# Designing a minibinder against a MaoC-like domain-containing protein

The target is a bacterial MaoC-like domain-containing protein.

Target sequence: MDLYFDDLPRGYKFSVPARTIFDADIVGFVALSGQTESLFLDTEYAEKESIFKKRVAPGMLVWQLSMMGMLRLGILEKAGLAFLGLDDVNFFKPVCPGDTIYSEAEIVECRETSKGDRGIIAMRFEVKNQRGEKVMEYTHRELLRKRPQP

Starting binder sequence: GAEEFITLVFAAMNEESKKKGRVLSFADFAAKPENAKTFKKIGDYLDANDVKSAKKVMEDYPDRYGLKQMFLDVLDELQ

A model of the two together, with the target as the first chain:
Amino acid sequence: MDLYFDDLPRGYKFSVPARTIFDADIVGFVALSGQTESLFLDTEYAEKESIFKKRVAPGMLVWQLSMMGMLRLGILEKAGLAFLGLDDVNFFKPVCPGDTIYSEAEIVECRETSKGDRGIIAMRFEVKNQRGEKVMEYTHRELLRKRPQP
Amino acid sequence: GAEEFITLVFAAMNEESKKKGRVLSFADFAAKPENAKTFKKIGDYLDANDVKSAKKVMEDYPDRYGLKQMFLDVLDELQ
């Protein structure tokens, strides 16, 4: 079932399906982004030469994987017109290969544009790991179309 | 120890992120080659309960990013 602007009023809440961050996610992200620091790619280096003592995921990878599961809920897939930005991005703990992240979201702002067939939503995300620890939070703004009339 | 420092730094960086209007990630910051050795030394000293030496490492760190005082303040909280 696809959700449009009309279906996502202020106060609407949803849970993103859990996502384990695998080694392959980190490798693929760094290969694509060029963010190839040894902390992300070299297990021996991370264990021996890093304050974290283990490999960690880049922050923007955690963001990307924390929210993409909302497509499985029908959010953004048909209605999404534009990513408008992120606000109030906070990190609390590193995320490591093998961690599973759980994201909860709430619509904290929704308003129609002057065109009348679309609106802007702001979604506040809270991301926790499998130990119940908050790892990240942010506000994601998106432009969505309204449900097409027959 | 180092874990306590990491936790406090994450929180402090969120406040700096608000002040500067930019996203700041300690994971990404500490991954940079120019920072990695500094924070490794700090972590090792903190795991040995040697906060004074950790502060000295940070005092010698060039303030390229305008974050040096924030790190020193976190280290002061650990004494």

Every structure and binding outcome here is a computed prediction, with no measurement behind it.

## Around target F52 and F91

Problem 1. Binder F10 lies against target F91, F92, K93 and P94, while binder A27 grazes target L39, F52, V56 and A57. Do F10Y and A27G bring about stronger binding than that of the starting design?

Solution. No; predicted binding roughly matches the start, which remains the current lead. Y10 keeps the same partners, and G27 brushes only target L39 and F52. The added hydroxyl seems tolerated, and alanine probably had little packing to lose.

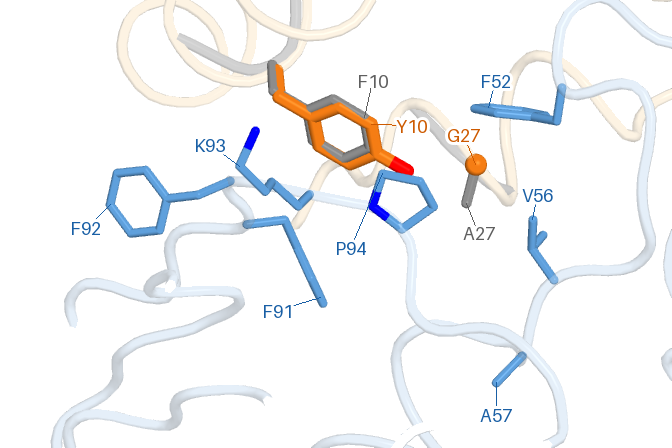
F10Y and A27G near target F52, V56 and F91 to P94, with old side chains gray, new ones orange and target residues blue. In every panel, a dashed line is a polar contact in that particular model; the description keeps to bonds found in a majority of the models.

Problem 2. Binder F10 covers target F91 to P94, and binder A27 only just reaches target L39, F52, V56 and A57. Estimate whether F10M with A27V improves, impairs or maintains binding.

Solution. It likely improves binding, and this variant becomes the current lead. M10 keeps the ring's partners, while V27 settles against target F40, F52 and V56, although binder D28 loses a hydrogen bond to the backbone of target G59. Valine plausibly fills a hydrophobic hollow, but methionine may share the credit.

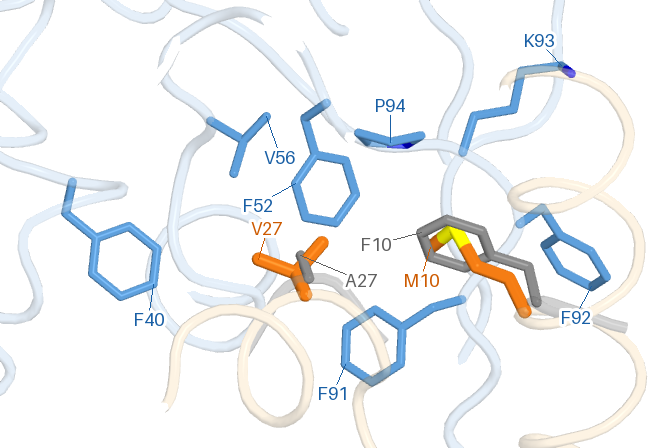
F10M and A27V with target F40, F52, V56 and F91 to P94.

Problem 3. Binder S17 has no lasting target contact, and V23, in the binder's loop, rests on target V89 and F91. How should the variant with S17M and V23I rank against the current lead?

Solution. Above it in predicted binding, so both mutations are carried forward. I23 keeps the same partners and M17 makes no lasting contact, but binder N14 now touches target F91, and binder K18 forms a salt bridge with target D88. Either mutation may help seat helix 1 against the target.

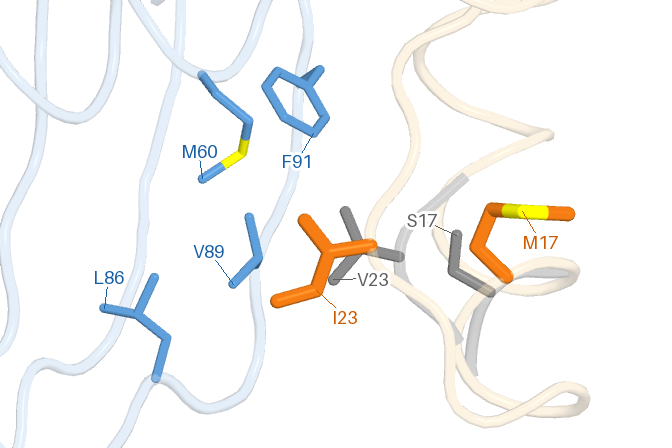
V23I and S17M with target M60, L86, V89 and F91.

Problem 4. Binder M10 lies along target F91 to P94, and binder F39 leans on target I51. What do M10L and F39R do to affinity?

Solution. They are predicted to reduce it greatly, and the current lead stays. The variant has no reliable bound position, so contacts cannot explain the result. A charge beside the nonpolar target I51 could be costly, as could a branched side chain at binder position 10.

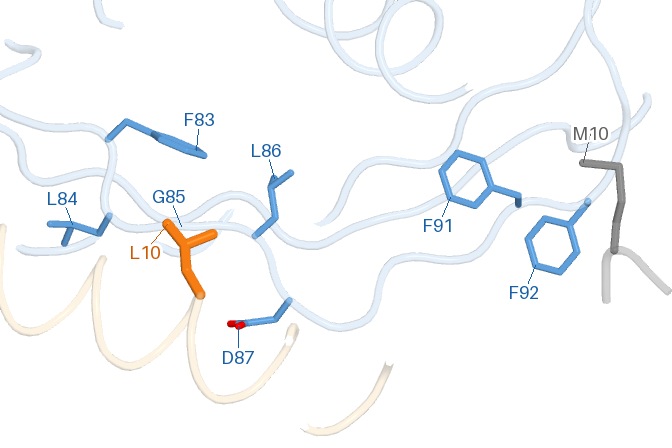
M10L, with the variant laid onto the earlier design's pose, beside target F83 to D87, F91 and F92.

Problem 5. Binder K18 forms a salt bridge with target D88 and a hydrogen bond with target N90, while binder F39 touches target I51. Do K18Y and F39E bring about stronger binding than that of the current lead?

Solution. No, predicted binding weakens. Y18 only skims target D88, E39 still meets target I51, and binder F26 gains contact with that isoleucine. The lost salt bridge and a carboxylate against a greasy surface are both plausible costs.

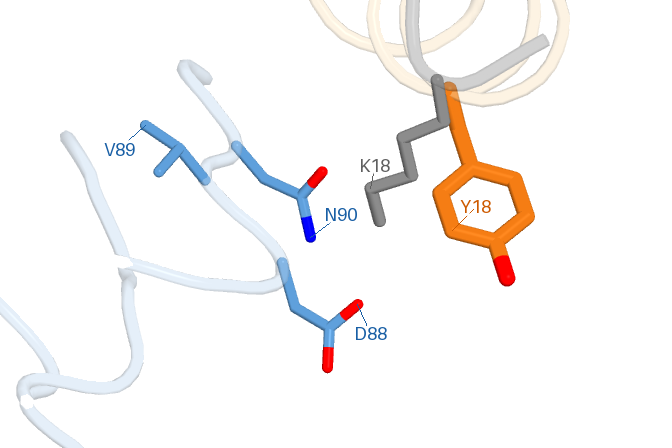
K18Y with target D88, V89 and N90.

## The hydrophobic centre and its polar borders

Problem 6. Binder T7 hydrogen-bonds to target K93, and binder V27 nestles among target F40, F52, V56 and P94. Estimate whether T7E with V27L improves, impairs or maintains binding.

Solution. It likely impairs binding. E7 makes a salt bridge with target K93, but L27 loses target F40. Leucine may fit the hollow less well than the compact valine, and a surface salt bridge often adds little because water competes for the charges.

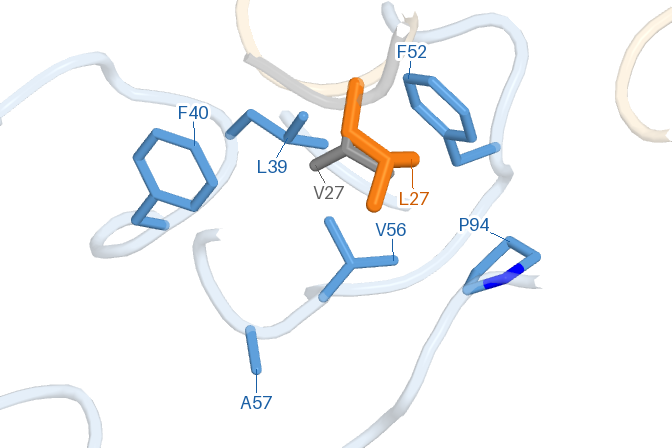
V27L among target L39, F40, F52, V56, A57 and P94.

Problem 7. Binder I6 touches target I51, F52 and P94, and binder I23 touches target V89 and F91. How should the variant with I6L and I23L rank against the current lead?

Solution. Below it, by prediction. L6 loses target P94, while L23 keeps its partners and adds target M60. Leucine and isoleucine are the same size but branch at different carbons, so shape probably matters at one or both sites.

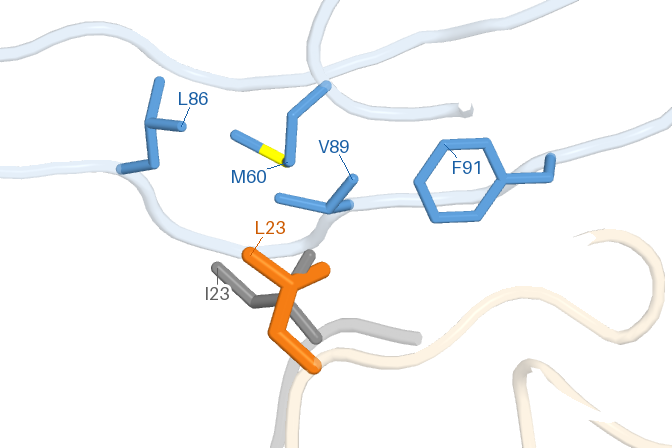
I23L beside target M60, L86, V89 and F91.

Problem 8. Binder N14 lies against target N90 and F91 and hydrogen-bonds to the latter's backbone, while binder K18 engages target D88 and N90. What do N14H and K18R do to affinity?

Solution. They sharply reduce the computed affinity. H14 touches target N90 and F92 without the backbone bond, and R18 holds no persistent contact. These polar interactions appear to need a particular reach and geometry, which retaining polarity or charge does not guarantee.

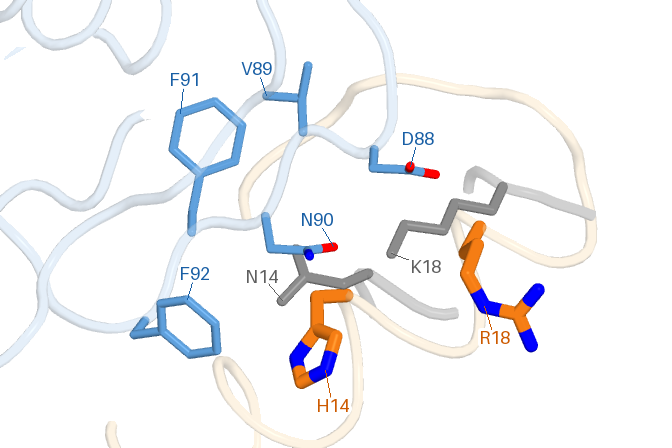
N14H and K18R along target D88 to F92.

Problem 9. Binder L24 grazes target F91, and binder K40 rests on target E49 and S50. Do L24F and K40R bring about stronger binding than that of the current lead?

Solution. No, modelled binding weakens. F24 still hardly reaches the target. R40 hydrogen-bonds to the backbone of target E47, K48 and S50 but comes close to the positive target K53, and binder D28 loses the bond to target G59 that it makes in the current lead. Repulsion and that loss may outweigh the new bonds.

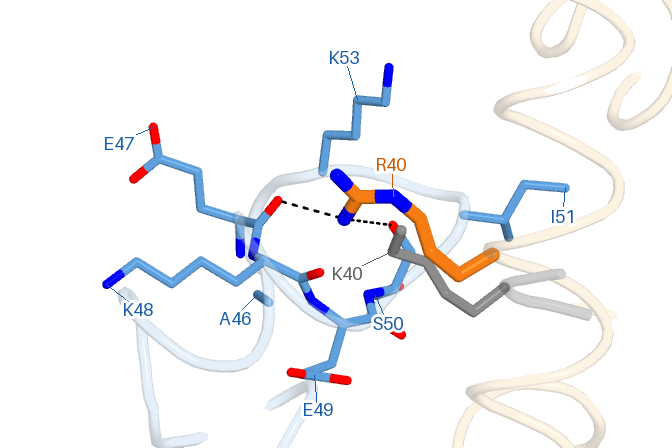
K40R with target A46 to I51 and K53.

Problem 10. Binder S25 sits against target F91, and binder V27 contacts target F40, F52, V56 and P94. Estimate whether S25M with V27F improves, impairs or maintains binding.

Solution. It likely impairs binding severely. Both new side chains reach target G59, but F27 loses target F40 and P94. Binder K18 also gives up its salt bridge to target D88, and binder D28 its bond to target G59, suggesting that the added bulk shifts the binder.

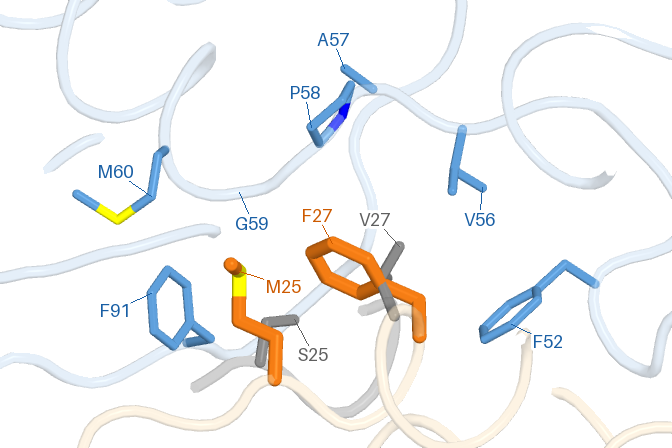
V27F and S25M with target F52, V56 to M60 and F91.

Problem 11. Binder V27 occupies the hollow lined by target F40, F52, V56 and P94, and binder A30 also touches target F52. How should the variant with V27L and A30L rank against the current lead?

Solution. Far below it in predicted binding. L30 keeps target F52, but L27 loses target F40 and P94. Binder M10, N14 and K18 stop packing against target P94, F91 and D88, respectively. Larger side chains on helix 2 may lever helix 1 away.

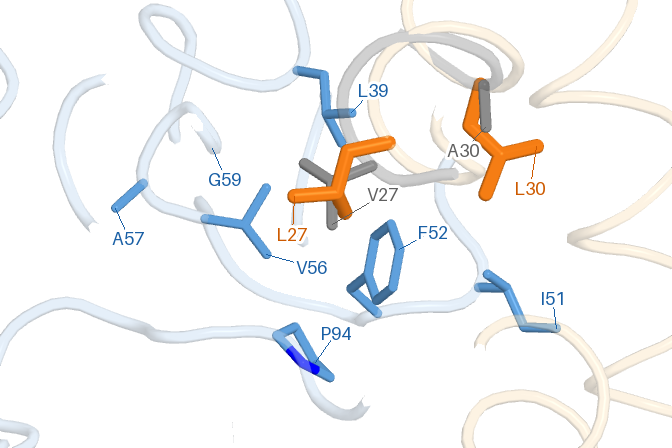
V27L and A30L with target L39, I51, F52, V56 and P94.

## Helix 3, helix 2 and the loop before it

Problem 12. Binder A36 lightly brushes target Y45, and binder F39 lies on target I51. What do A36E and F39L do to affinity?

Solution. They are expected to reduce it. E36 rests against target Y45 and hydrogen-bonds to it, and binder L39 still meets target I51. The contacts do not explain the decline, though leucine may cover that isoleucine less well than a ring does.

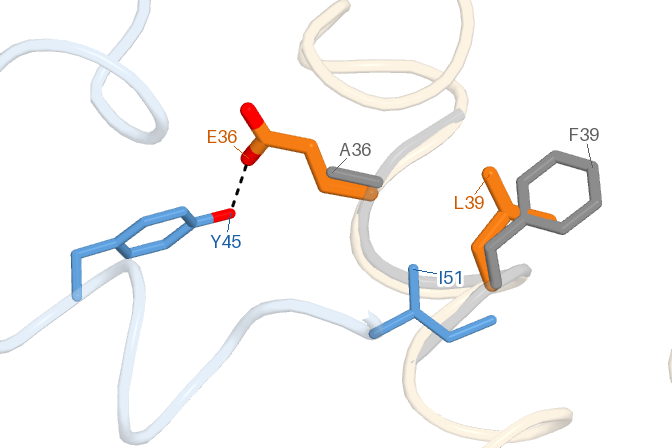
A36E and F39L with target Y45 and I51.

Problem 13. Binder D28 hydrogen-bonds to target Q35 and the backbone of target G59, while binder K32 skims target E37. Do D28N and K32S bring about stronger binding than that of the current lead?

Solution. No, computed binding weakens. N28 keeps the backbone bond but loses target Q35, and S32 has no stable partner. The missing bond may be responsible, along with the loss of lysine's attraction to target E37.

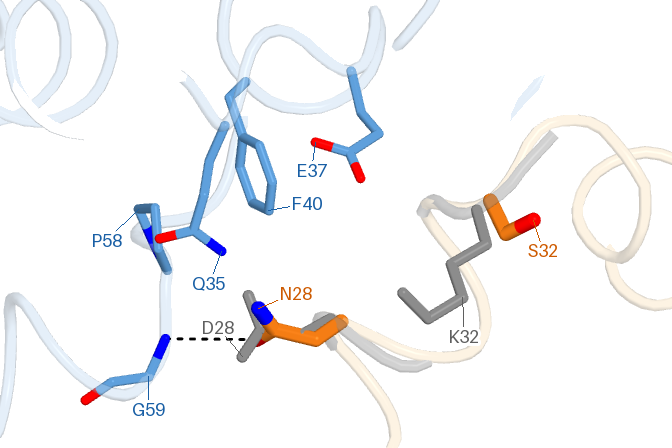
D28N and K32S with target Q35, E37, F40, P58 and G59.

Problem 14. Binder A31 is tucked against target E37, L39 and F40, and binder G43 just reaches target I51. Estimate whether A31F with G43E improves, impairs or maintains binding.

Solution. It likely impairs binding by a wide margin. The variant cannot be placed on the target with confidence, so its contacts are unknown. Both mutations enlarge very small residues facing the target, which makes crowding a reasonable guess.

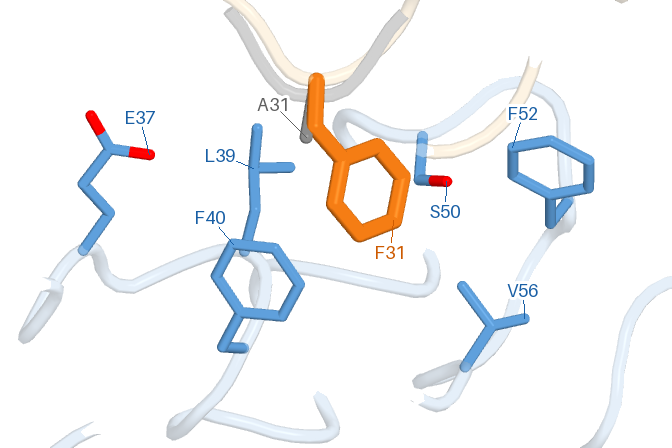
A31F with target E37, L39, F40, S50, F52 and V56.

Problem 15. Binder D28 bonds to target Q35 and G59, and binder K40 lies across target E49 and S50. How should the variant with D28Q and K40E rank against the current lead?

Solution. Far below it, by prediction. Q28 loses its hydrogen bonds and merely grazes target Q35. E40 puts a negative charge beside target E49, and binder D47 loses its salt bridge with target K53. Repulsion and the lost polar contacts probably add up.

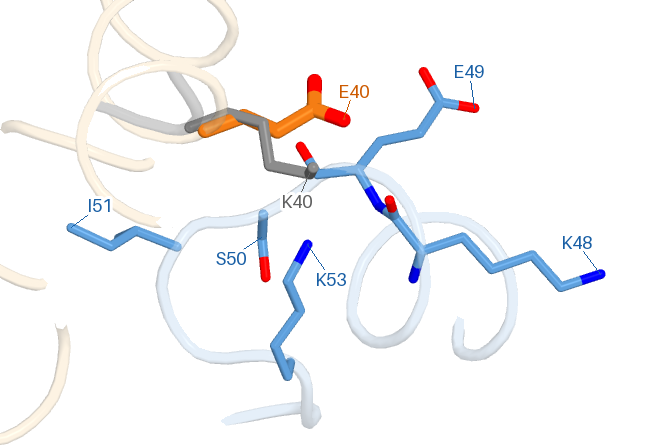
K40E with target K48 to I51 and K53.

Problem 16. Binder I23 rests on target V89 and F91, and binder F26 on target F52. What do I23L and F26L do to affinity?

Solution. They reduce the predicted affinity. L26 keeps target F52, but L23 loses target F91, and binder D28 loses its bond to target G59. Since L23 kept target F91 when paired with I6L, the shift may partly reflect removal of the ring at binder position 26.

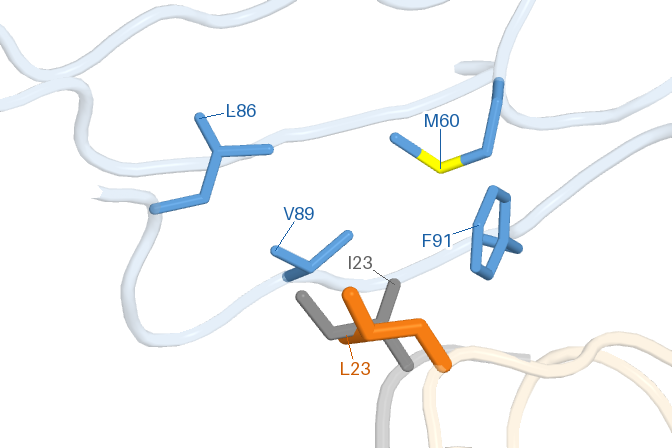
I23L with target M60, L86, V89 and F91.

## The whole interface

The best design overall is the variant from Problem 3. It carries F10M, S17M, V23I and A27V, has a confidently modelled interface, and is predicted to bind far better than the start.

Final binder sequence: GAEEFITLVMAAMNEEMKKKGRILSFVDFAAKPENAKTFKKIGDYLDANDVKSAKKVMEDYPDRYGLKQMFLDVLDELQ

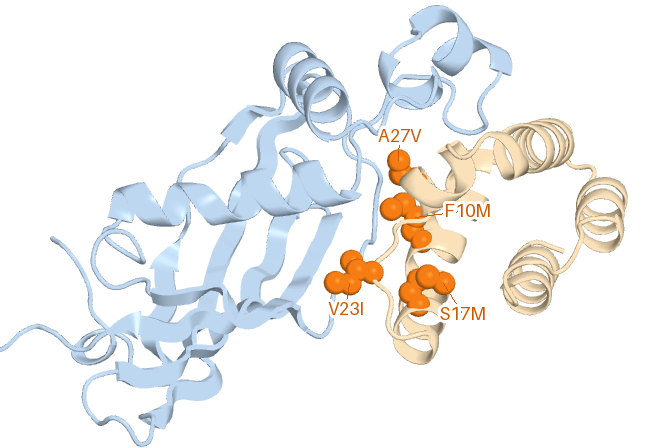
The final complex, with the target pale blue, the binder pale orange and the side chains that differ from the start as orange spheres.

The mutations come in pairs, so each preference for a single position is an inference. The predictions favor a closely fitted hydrophobic centre: valine at binder position 27 against target F40, F52, V56 and P94, methionine at 10 along target F91 to P94, and isoleucines at 6 and 23. They also favor keeping binder F26 and F39 on target F52 and I51, respectively, with small residues at binder positions 30, 31 and 43. Binder M17 accompanies a predicted gain but has no evident role in contact.

Around that centre, the predictions favor binder N14 for the backbone of target F91, binder K18 for target D88, binder D28 for target Q35 and G59, and binder K40 beside target E49. They disfavor extra bulk on the contact face of helix 2, a charge at binder position 39 and an acid at 40. Even conservative swaps, such as isoleucine to leucine or lysine to arginine, appear in variants with weaker predicted binding.